# Tuning a minibinder against a GerAC-like spore germination protein

The target is a spore germination protein from Paenibacillaceae that contains a GerAC-like C-terminal domain. The binder is a helical miniprotein of 73 residues.

Target sequence: MRKLPLPLMMLLLCWSLCGCWDQRELKNIRMVHTAGIDLLEDNKVRLSVSIPTVKTSFESQGTVITPKVSEVGRSVQEANMNLQKIVSQHMDLRETRILLVNRAFAEKNLYEGLDFFYREAQFPINVYIAVTEQPTQKVVQLDVEDRSLISEYLYDLLKSGEEEGLLPKESPYLIAPVMFAKGIDNVLPYLTPSTIRNRAKIEGLALFHSERMTGRLDELHTRTYVLLKNKKSYGTLTEPIGPNHSFMTFTYITSKHSLKLNTAAPIQADIYTTMHCELIDNPSGIRLEESIMKEMTRELEAILTKRAEETIHKLQEANCDALGIGRFLKAHHPKLWRTLEWSKAYPDIRIRAHMDVRIENHGLLN

Starting binder: MKVTKEDYKFAIGELADFFAQRDDELKDRVYEFQDKPLTKEEIREFLKEILEEKKKRQDFKIFYDYILNNYLN

The predicted pose of the binder on its target:
């Protein structure tokens, strides 16, 4: 019995190879939760990642350590390859929840960054994408106090912004217009450094024409954009209206939203929004009689309508059809749509906003 | 969830633009859809056919998911 049967030897070899291979693969994966892309002044690209890992040392077992590493390349793909050389384990992008791009990258070509993630990671449908005024490397490196992954902080910041009417409600597929569709353009959250150390601030929206950032909305015009875009929205507003132009605060809900097109030249779009407002703070101290409430309603409608027209002007200056007027035209007037070069037509169409405000009496007059 | 005639108009418009510079045959089929309204079953079959043919392309997968989630689901 000096010769093992060849089948038995092959079985033993297979068992040895399978066991070692499986263990090494499972232990060698580093999951990325936050990624940032910066376009640098020399047209090189910096990729920055936050990689949560569980510390396994005897004293620190179970503590989350979040390495924050960056590398540069001539493209996002080359930066990723260079980053992989310094991360001792395979880096996996499939759990990315937050993707940041700096302003310079967004102004050049947002699609280049999105294409990389679609190719490498089966891009998560629910990823938050934002533009940062500061280098994304600095945002990824923020030391968010006593808990937290930077991804959790940024996710909660952006989700809270949507729930409070500071940002439009995110569709999981908002990025598809950047890549494929005409007649609708994207907006992305625009983040700036906060006055509070180690925090970020939602400044408003980055406006896109196709794959390029071409403008911005500040916070005030972003809130108004949400009113123009969303079929339903909630929020608060404070305006200097009524007696002594005191800063009156309302909660609101929108109940109706419609878009009407007139295709005679020039093309005209009319956007209708109905708002139901409830007064929650009256610092004037004056009793609000019906005649005063009617005047306050007219004042609020005038303020919001003017602000809506300013918002529309900023969208058209950026050549940003984020309201989807072209998409509506394409669906309802396809023969006309085929005769238009929408990127040239959209800045010159007439767009009007019609804000119908209804201030509800909520016991404040009694 | 109810899919409306309005939703199909948006979906057909998006398909026309997507194929306009990618596939002349599919472009021409989609232009025909704009002249002869299809049932939602016919549109779903068309989208499934295209998905099976194009499933290796990430740009088409994203576009297909966009159409489904915005207009057809």
């Amino acid at each position: 019995m000096r010769k093992l049967p060849l089948p038995l030897m092959m079985l033993l070899l297979c068992w040895s190879l399978c066991g070692c291979w499986d263990q090494r693969e499972l232990k060698n994966i580093r999951m990325v939760h936050t990624a940032g892309i910066d376009l640098l002044e020399d047209n090189k690209v910096r990729l920055s990642v936050s990689i949560p890992t569980v510390k396994t040392s005897f004293e620190s077992q179970g503590t989350v350590i979040t390495p924050k590493v960056s590398e540069v390349g001539r493209s996002v793909q080359e930066a990723n390859m260079n980053l992989q050389k310094i991360v001792s384990q395979h880096m996996d992008l499939r759990e990315t929840r937050i993707l940041l791009v700096n302003r310079a990258f967004a102004e050049k070509n947002l699609y280049e960054g999105l294409d990389f993630f679609y190719r490498e990671a089966q891009f998560p449908i629910n990823v938050y994408i934002a533009v940062t005024e500061q280098p994304t490397q600095k945002v990824v490196q923020l030391d968010v106090e006593d808990r937290s992954l930077i991804s959790e902080y940024l996710y909660d910041l952006l989700k809270s912004g949507e729930e409070e009417g500071l940002l439009p409600k995110e569709s999981p597929y908002l990025i598809a217009p950047v890549m494929f569709a005409k007649g609708i353009d994207n907006v992305l959250p625009y983040l700036t450094p906060s006055t509070i150390r180690n925090r970020a601030k939602i400044e408003g929206l980055a406006l896109f024409h196709s794959e390029r950032m071409t403008g911005r909305l500040d916070e005030l015009h972003t809130r108004t954009y949400v009113l123009l875009k969303n079929k339903k929205s909630y929020g608060t507003l404070t305006e200097p209206i009524g007696p002594n132009h005191s800063f009156m605060t309302f909660t609101y809900i929108t109940s109706k939203h419609s878009l009407k097109l007139n295709t005679a030249a020039p093309i005209q779009a009319d956007i209708y929004t109905t708002m139901h407002c409830e007064l929650i703070d009256n610092p004037s101290g004056i009793r609000l009689e019906e005649s005063i409430m009617k005047e306050m309603t007219r004042e609020l409608e005038a303020i919001l309508t003017k602000r809506a027209e300013e918002t529309i002007h900023k969208l058209q200056e950026a050549n940003c059809d984020a309201l989807g007027i072209g998409r509506f035209l394409k669906a309802h007037h396809p023969k006309l749509w085929r005769t238009l070069e929408w990127s040239k037509a959209y800045p010159d169409i007439r767009i009007r906003a019609h804000m119908d405000v209804r201030i509800e009496n909520h016991g404040l007059l009694n | 969830m109810k899919v409306t005639k309005e939703d199909y108009k948006f979906a057909i418009g998006e398909l026309a633009d997507f194929f306009a510079q990618r596939d002349d045959e599919l472009k021409d089929r989609v232009y025909e859809f704009q002249d002869k309204p299809l049932t939602k079953e016919e549109i779903r079959e068309f989208l499934k056919e295209i998905l099976e043919e194009k499933k290796k392309r990430q740009d088409f997968k994203i576009f297909y998911d966009y159409i489904l989630n915005n207009y057809l689901n």

The site combines a largely hydrophobic stretch of the target, from Tyr173 to Lys182, with nearby Tyr118 and a helical region rich in basic side chains, from Arg327 to Arg338. Below, residues numbered above 100 belong to the target and the rest to the binder.

All structures and outcomes here are computed predictions, and none has been tested experimentally. Each design is compared with the baseline, the best design so far, and its mutations carry forward only if it becomes the new baseline.

## 1. Positions 13, 18 and 66

This design mutates glycine 13 to aspartate, phenylalanine 18 to glutamate and tyrosine 66 to leucine. Its predicted interface is far worse than the baseline's.

In the starting binder, Gly13 grazes Lys330, Phe18 rests against Phe180 and Tyr66 against Pro177. The mutant has no reliable pose, so its contacts are unknown. Placing a charge beside Phe180 is plausibly costly, but any of the mutations could contribute.

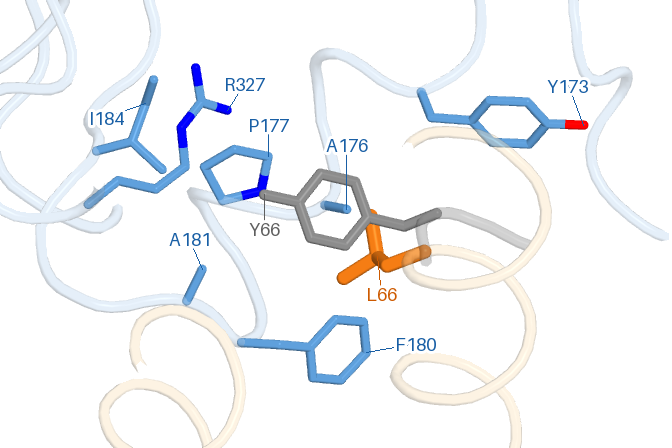
Tyrosine 66 to leucine, overlaid on the earlier pose near Tyr173, Pro177 and Phe180, with the old side chain gray, the new one orange and target residues blue. Each close-up shows one of several predicted models, with close polar atoms joined by dashes; the text counts only contacts that most of the models share.

## 2. Positions 10, 31 and 59

Here phenylalanine 10 and tyrosine 31 both go to aspartate, and aspartate 59 to tyrosine. These changes are predicted to decrease affinity sharply.

Phe10 in helix 1 lies against Arg327, Phe328 and Ala331, Tyr31 in helix 2 against Arg338, and Asp59 in helix 4 against Phe180. The mutant cannot be placed with confidence. Aspartate may complement basic residues in charge, but it lacks the broad packing surface of a ring.

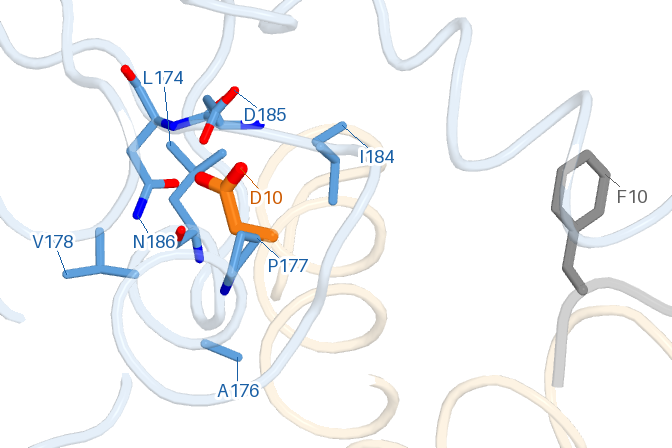
Phenylalanine 10 to aspartate, overlaid on the earlier pose, with target residues including Leu174, Pro177 and Ile184.

## 3. Positions 6, 21 and 63

The mutations are glutamate 6 to aspartate, glutamine 21 to isoleucine and phenylalanine 63 to lysine. Relative to the baseline, the design is predicted to bind worse.

Glu6 hydrogen-bonds to His332, while Gln21 and Phe63 only brush Lys182 and Phe180, respectively. No dependable pose emerges. The shorter acid might fall short of His332, and lysine may suit the nonpolar surroundings of Phe180 poorly.

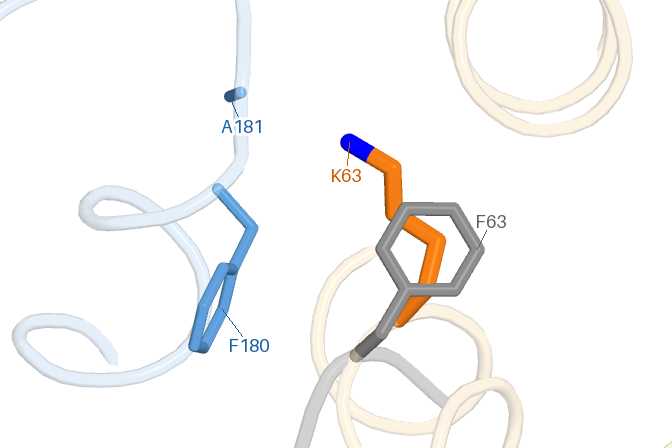
Phenylalanine 63 to lysine, beside Phe180 and Ala181.

## 4. Positions 9, 14 and 22

This design takes lysine 9 to glutamine, glutamate 14 to methionine and arginine 22 to asparagine. The modelled interface is much worse than the baseline's.

Lys9 leans on Ala331, and Arg22 skims Phe180. Glu14 packs against Arg327 and forms a salt bridge with Lys330, which neutral methionine cannot do. That is a plausible cost, though the mutant's pose is too uncertain to confirm it.

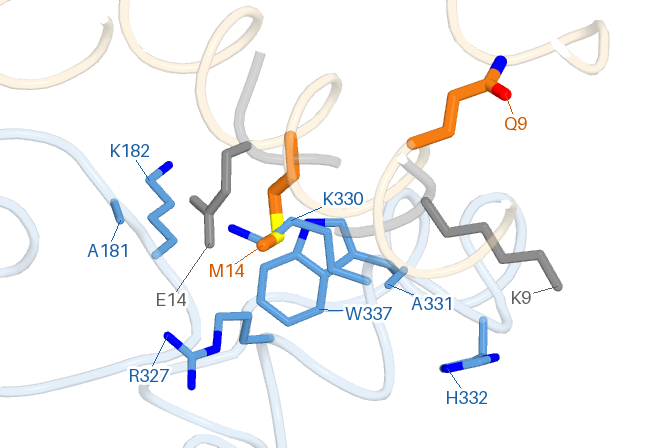
Glutamate 14 to methionine and lysine 9 to glutamine, overlaid on the earlier pose near Arg327, Lys330 and Ala331.

## 5. Positions 14 and 37

Here glutamate 14 goes to aspartate and proline 37 to lysine. The pair is predicted to increase affinity, and the design becomes the baseline.

Asp14 keeps the salt bridge to Lys330, adds one to Arg327 and touches Ala181. The shorter side chain seems to hold its charge where both basic residues can reach it. Elsewhere, Asn70 gains contact with Tyr173 and Asp59 leaves Phe180. Loop residue 37 makes no lasting target contact, so Asp14 is the likelier cause, although it is not tested alone.

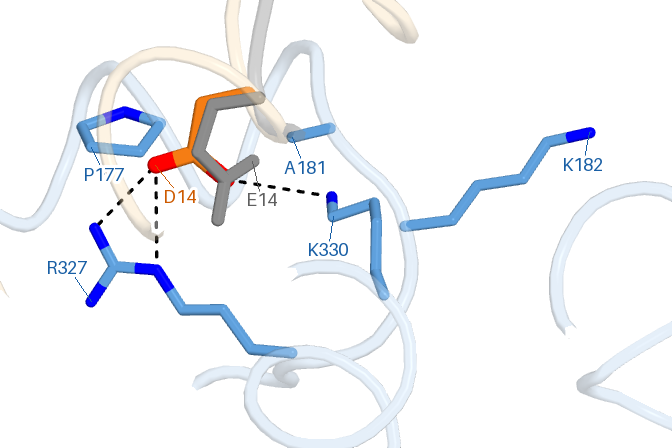
Glutamate 14 to aspartate, with Ala181, Arg327 and Lys330.

## 6. Positions 9 and 21

The mutations are lysine 9 to leucine and glutamine 21 to glutamate. The design is expected to bind about as well as the baseline, which stays in place.

Leu9 packs against Ala331, which Lys9 only grazes in this baseline. Glu21 forms a salt bridge with Lys182, where Gln21 has no steady partner. New contacts need not pay off: an exposed salt bridge, for instance, competes with water.

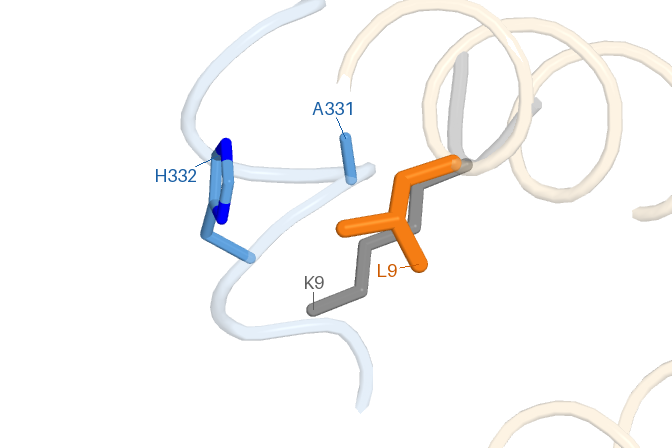
Lysine 9 to leucine, next to Ala331 and His332.

## 7. Positions 38, 63 and 70

This design mutates leucine 38 to serine, phenylalanine 63 to isoleucine and asparagine 70 to phenylalanine. Its predicted interface is better than the baseline's, and all three carry forward.

Like Asn70, Phe70 sits against Tyr173, but it offers an aromatic face that may pack more favorably. Ile63 gives up the contacts of Phe63 with Pro177 and Phe180, and loop residue 38 stays clear of the target. Phe70 is an appealing explanation, but its share cannot be separated.

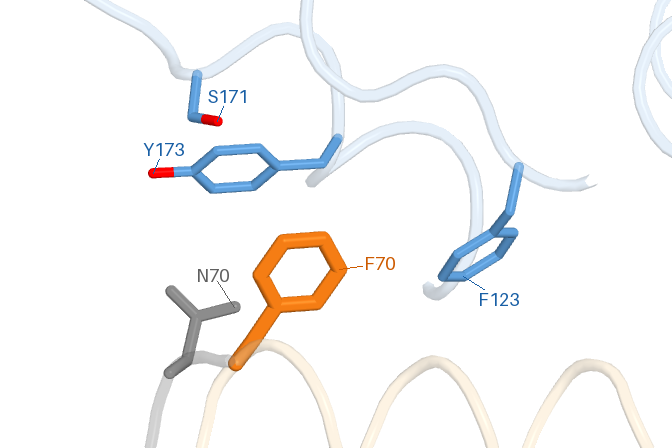
Asparagine 70 to phenylalanine, with Phe123, Ser171 and Tyr173.

## 8. Positions 27, 49 and 68

Here lysine 27 goes to arginine, glutamate 49 to lysine and leucine 68 to lysine. The changes are predicted to raise affinity, making this the new baseline.

None of these residues holds a target contact before or after. Elsewhere, Lys9 settles on Ala331 and Ile62 reaches Met179, while Asp17 loses its hydrogen bond to Trp337. The effect may be indirect, and the contacts do not explain it.

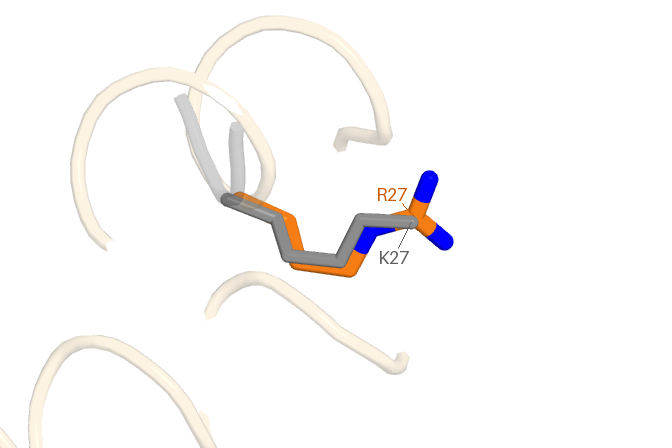
Lysine 27 to arginine, with no target residue near enough to draw.

## 9. Positions 1, 21 and 32

The mutations are methionine 1 to lysine, glutamine 21 to glutamate and glutamate 32 to aspartate. Against the baseline, predicted binding is worse.

Residues 1 and 32 stay off the target, and Lys9 loses its contact with Ala331. Glu21 again turns a faint touch on Lys182 into a salt bridge, and again the design does not improve. The source of the decline is unclear.

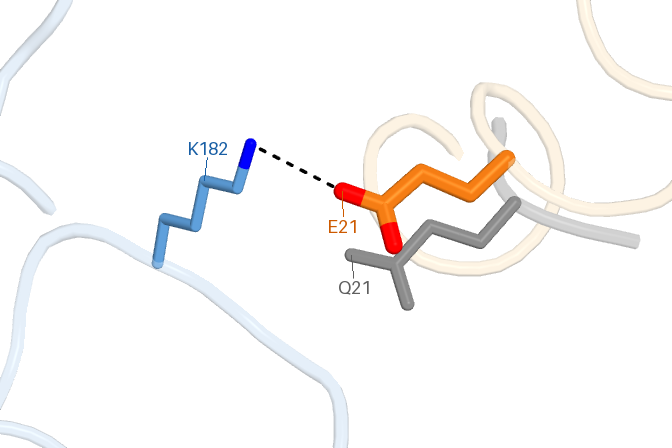
Glutamine 21 to glutamate, beside Lys182.

## 10. Positions 63 and 70

This design takes isoleucine 63 to tyrosine and phenylalanine 70 to arginine. The computed interface is worse than the baseline's.

Ile63, which in this baseline rests on Phe180, gives way to a tyrosine that meets Pro177 instead. Arg70 abandons Tyr173. Packing also disappears between Ile62 and Met179, Tyr66 and Phe180, and Lys9 and Ala331. Together, these losses suggest that helix 4 fits the hydrophobic patch less snugly.

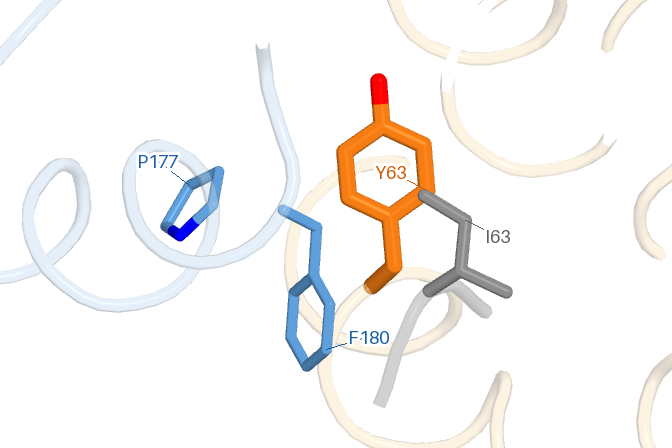
Isoleucine 63 to tyrosine, with Pro177 and Phe180.

## 11. Positions 22 and 62

Here arginine 22 goes to leucine and isoleucine 62 to valine. The pair is predicted to lower affinity greatly.

Ile62 nestles among Tyr118, Ile175, Met179 and Phe180. Valine, one carbon smaller, reaches only Tyr118 and Phe180, probably leaving the pocket underfilled. Leu22 loses the light touch of Arg22 on Phe180 and may also contribute. Asp17 regains its hydrogen bond to Trp337, evidently without compensating.

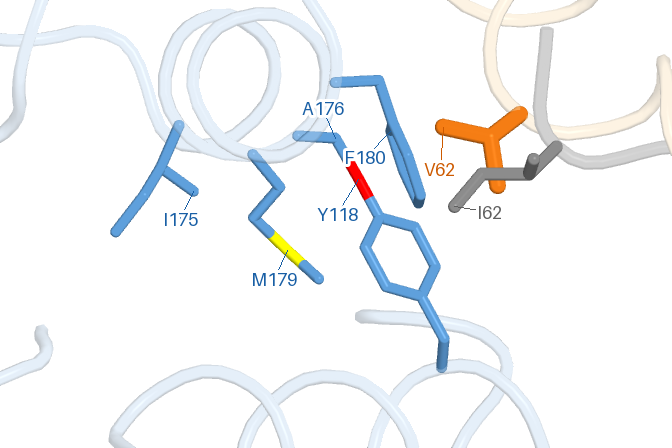
Isoleucine 62 to valine, among Tyr118, Ile175, Met179 and Phe180.

## 12. Positions 6, 14 and 66

The mutations are glutamate 6 to histidine, aspartate 14 to serine and tyrosine 66 to leucine. Relative to the baseline, the design is expected to bind worse.

His6 keeps a hydrogen bond to His332 and packs against Arg327 and Phe328. Ser14 replaces the salt bridges to Arg327 and Lys330 with a hydrogen bond to Lys330. Leu66 retains Ala176 and Phe180 and trades Tyr173 for Phe123, but loses the tyrosine's hydrogen bond to Arg327.

The pose shifts too: Phe10 moves off Ala331 toward Ala181 and Ile184, and Asp17 leaves Lys182. Losing polar anchors on Arg327 may let the binder slide.

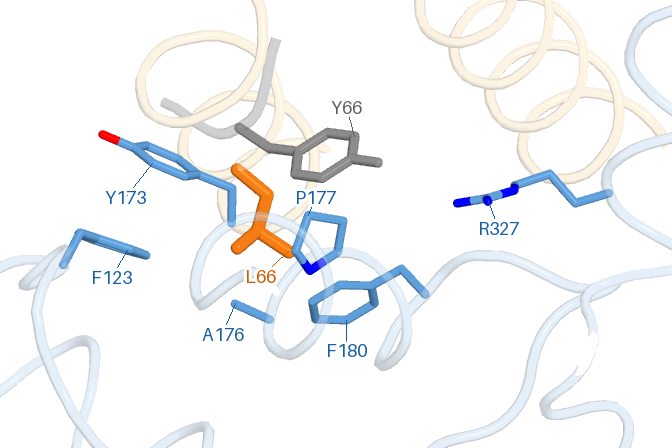
Tyrosine 66 to leucine, with Phe123, Tyr173, Phe180 and Arg327.

## 13. Positions 6, 21 and 22

This design mutates glutamate 6 and glutamine 21 to arginine, and arginine 22 to glutamine. Its predicted interface falls far below the baseline's.

Arg6 still touches His332 but loses the hydrogen bond. Arg21 hydrogen-bonds to the backbone of Phe180, yet brings its positive charge close to Lys182. Gln22 makes no steady contact, and Ile62 slips off Met179. Repulsion from an already basic site is a reasonable suspect.

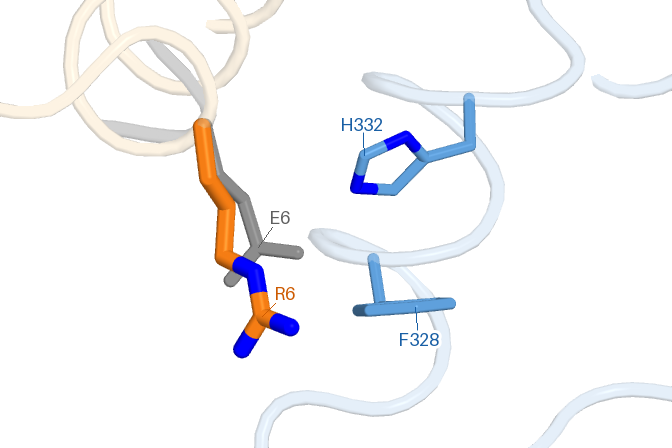
Glutamate 6 to arginine, near Phe328 and His332.

## 14. Positions 21, 35 and 70

Here glutamine 21 goes to tyrosine, aspartate 35 to glutamate and phenylalanine 70 to arginine. The modelled effect is a large decrease in affinity.

Tyr21, like glutamine, only skims Lys182. Glu35 keeps the salt bridge of Asp35 to Arg338 and adds one to Lys335. However, Arg70 leaves Tyr173 and merely brushes Leu174. The Tyr31 backbone loses its hydrogen bond to Arg338, and Lys9 and Ile62 lose Ala331 and Met179, respectively. Both designs with Arg70 decline, consistent with Tyr173 favoring an aromatic partner.

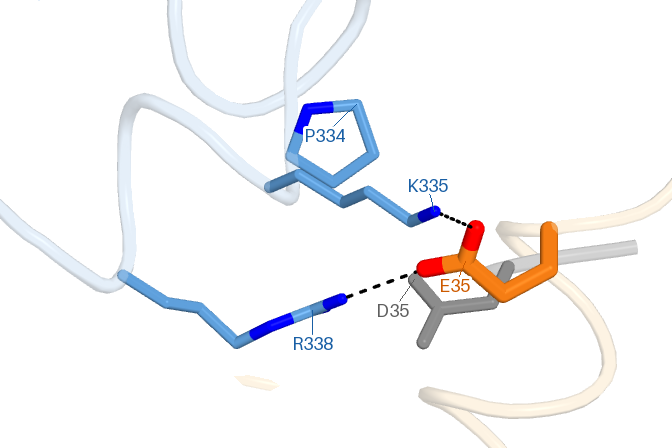
Aspartate 35 to glutamate, with Pro334, Lys335 and Arg338.

## 15. Positions 10 and 13

The mutations are phenylalanine 10 to tyrosine and glycine 13 to leucine. The design is predicted to bind much worse than the baseline.

Tyr10 keeps the packing of Phe10 against Arg327 and Ala331, while Leu13 presses on Lys330 and Ala331. Asp17 gains Ala181, but Asp14 loses its salt bridge to Lys330, and Glu6 and Lys9 lose packing. A side chain where glycine had none may crowd helix 1 out of position, though the added hydroxyl of Tyr10 could also matter.

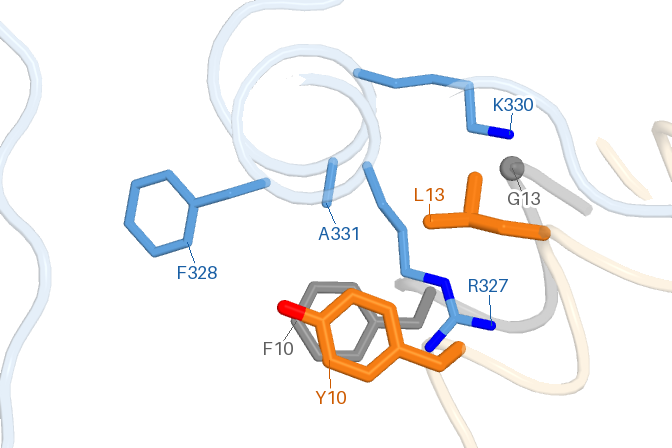
Phenylalanine 10 to tyrosine and glycine 13 to leucine, facing Arg327, Phe328, Lys330 and Ala331.

## 16. Positions 17, 31 and 62

This design takes aspartate 17 to asparagine, tyrosine 31 to glutamine and isoleucine 62 to leucine. The computed interface is far poorer than the baseline's.

Asn17 keeps the hydrogen bond to the Lys182 backbone and adds one to Trp337, but cannot form the salt bridge to Lys330. Gln31 still touches Arg338, without the backbone hydrogen bond. Leu62, like valine, misses Ile175 and Met179, suggesting that shape matters here as well as size. A new hydrogen bond from Gln34 to the Lys330 backbone apparently cannot offset these losses.

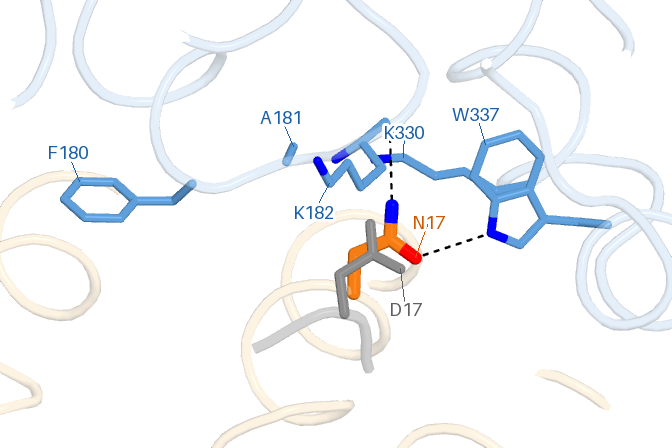
Aspartate 17 to asparagine, with Lys182, Lys330 and Trp337.

## 17. Positions 9, 21 and 65

Here lysine 9 goes to alanine, glutamine 21 to valine and aspartate 65 to asparagine. These changes are predicted to reduce affinity.

Ala9 hardly reaches Ala331, against which the longer lysine packs, and Val21 loses the faint touch on Lys182. Asn65 gives up the hydrogen bond of Asp65 to Tyr118 and just grazes Phe123, which Ile62 now contacts. A charged carboxylate may be the better acceptor for that tyrosine's hydroxyl.

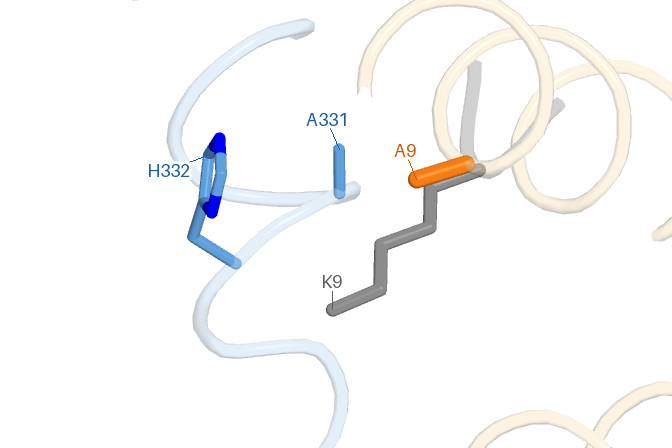
Lysine 9 to alanine, near Ala331 and His332.

## What this target wants from a binder

The best design overall is design 8, with a confidently modelled interface and far better predicted binding than the start. It carries Asp14, Arg27, Lys37, Ser38, Lys49, Ile63, Lys68 and Phe70.

Final binder: MKVTKEDYKFAIGDLADFFAQRDDELRDRVYEFQDKKSTKEEIREFLKKILEEKKKRQDFKIIYDYIKNFYLN

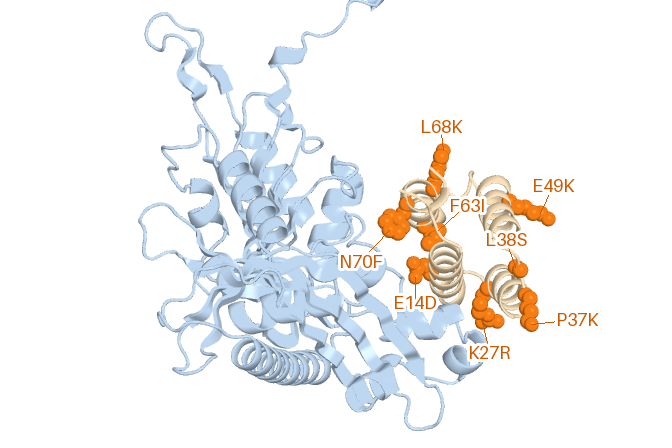
The final complex, with the target pale blue, the binder pale orange and side chains that differ from the start as orange spheres.

Because mutations are tested in groups, preferences at single positions are inferences. Against the basic region, the predictions favor acids: Asp14 pairing with Arg327 and Lys330, Asp17 with Lys330, Asp35 with Arg338, and Glu6 hydrogen-bonding to His332. They also favor Phe10 and a long side chain at position 9 against Ala331, glycine at 13, and Tyr31 and Gln34 beside Arg338.

On the hydrophobic patch, they favor Ile62 among Tyr118, Ile175, Met179 and Phe180, with Phe18 and Ile63 against Phe180 and Phe70 against Tyr173. Tyr66 joins the two regions, packing on the patch while hydrogen-bonding to Arg327. Tyr71 also bonds to Arg327, and Asp65 to Tyr118.

The predictions disfavor neutralizing the acids, adding positive charge near Lys182, adding bulk at position 13, reshaping Ile62 and replacing interface aromatics with charged residues. Every design that replaces Arg22 also fares much worse, although its slight contact does not explain why. Extra salt bridges from positions 21 and 35 bring no predicted gain in the combinations tried, so preserving the central packing and charge pairs appears to matter more than adding contacts around them.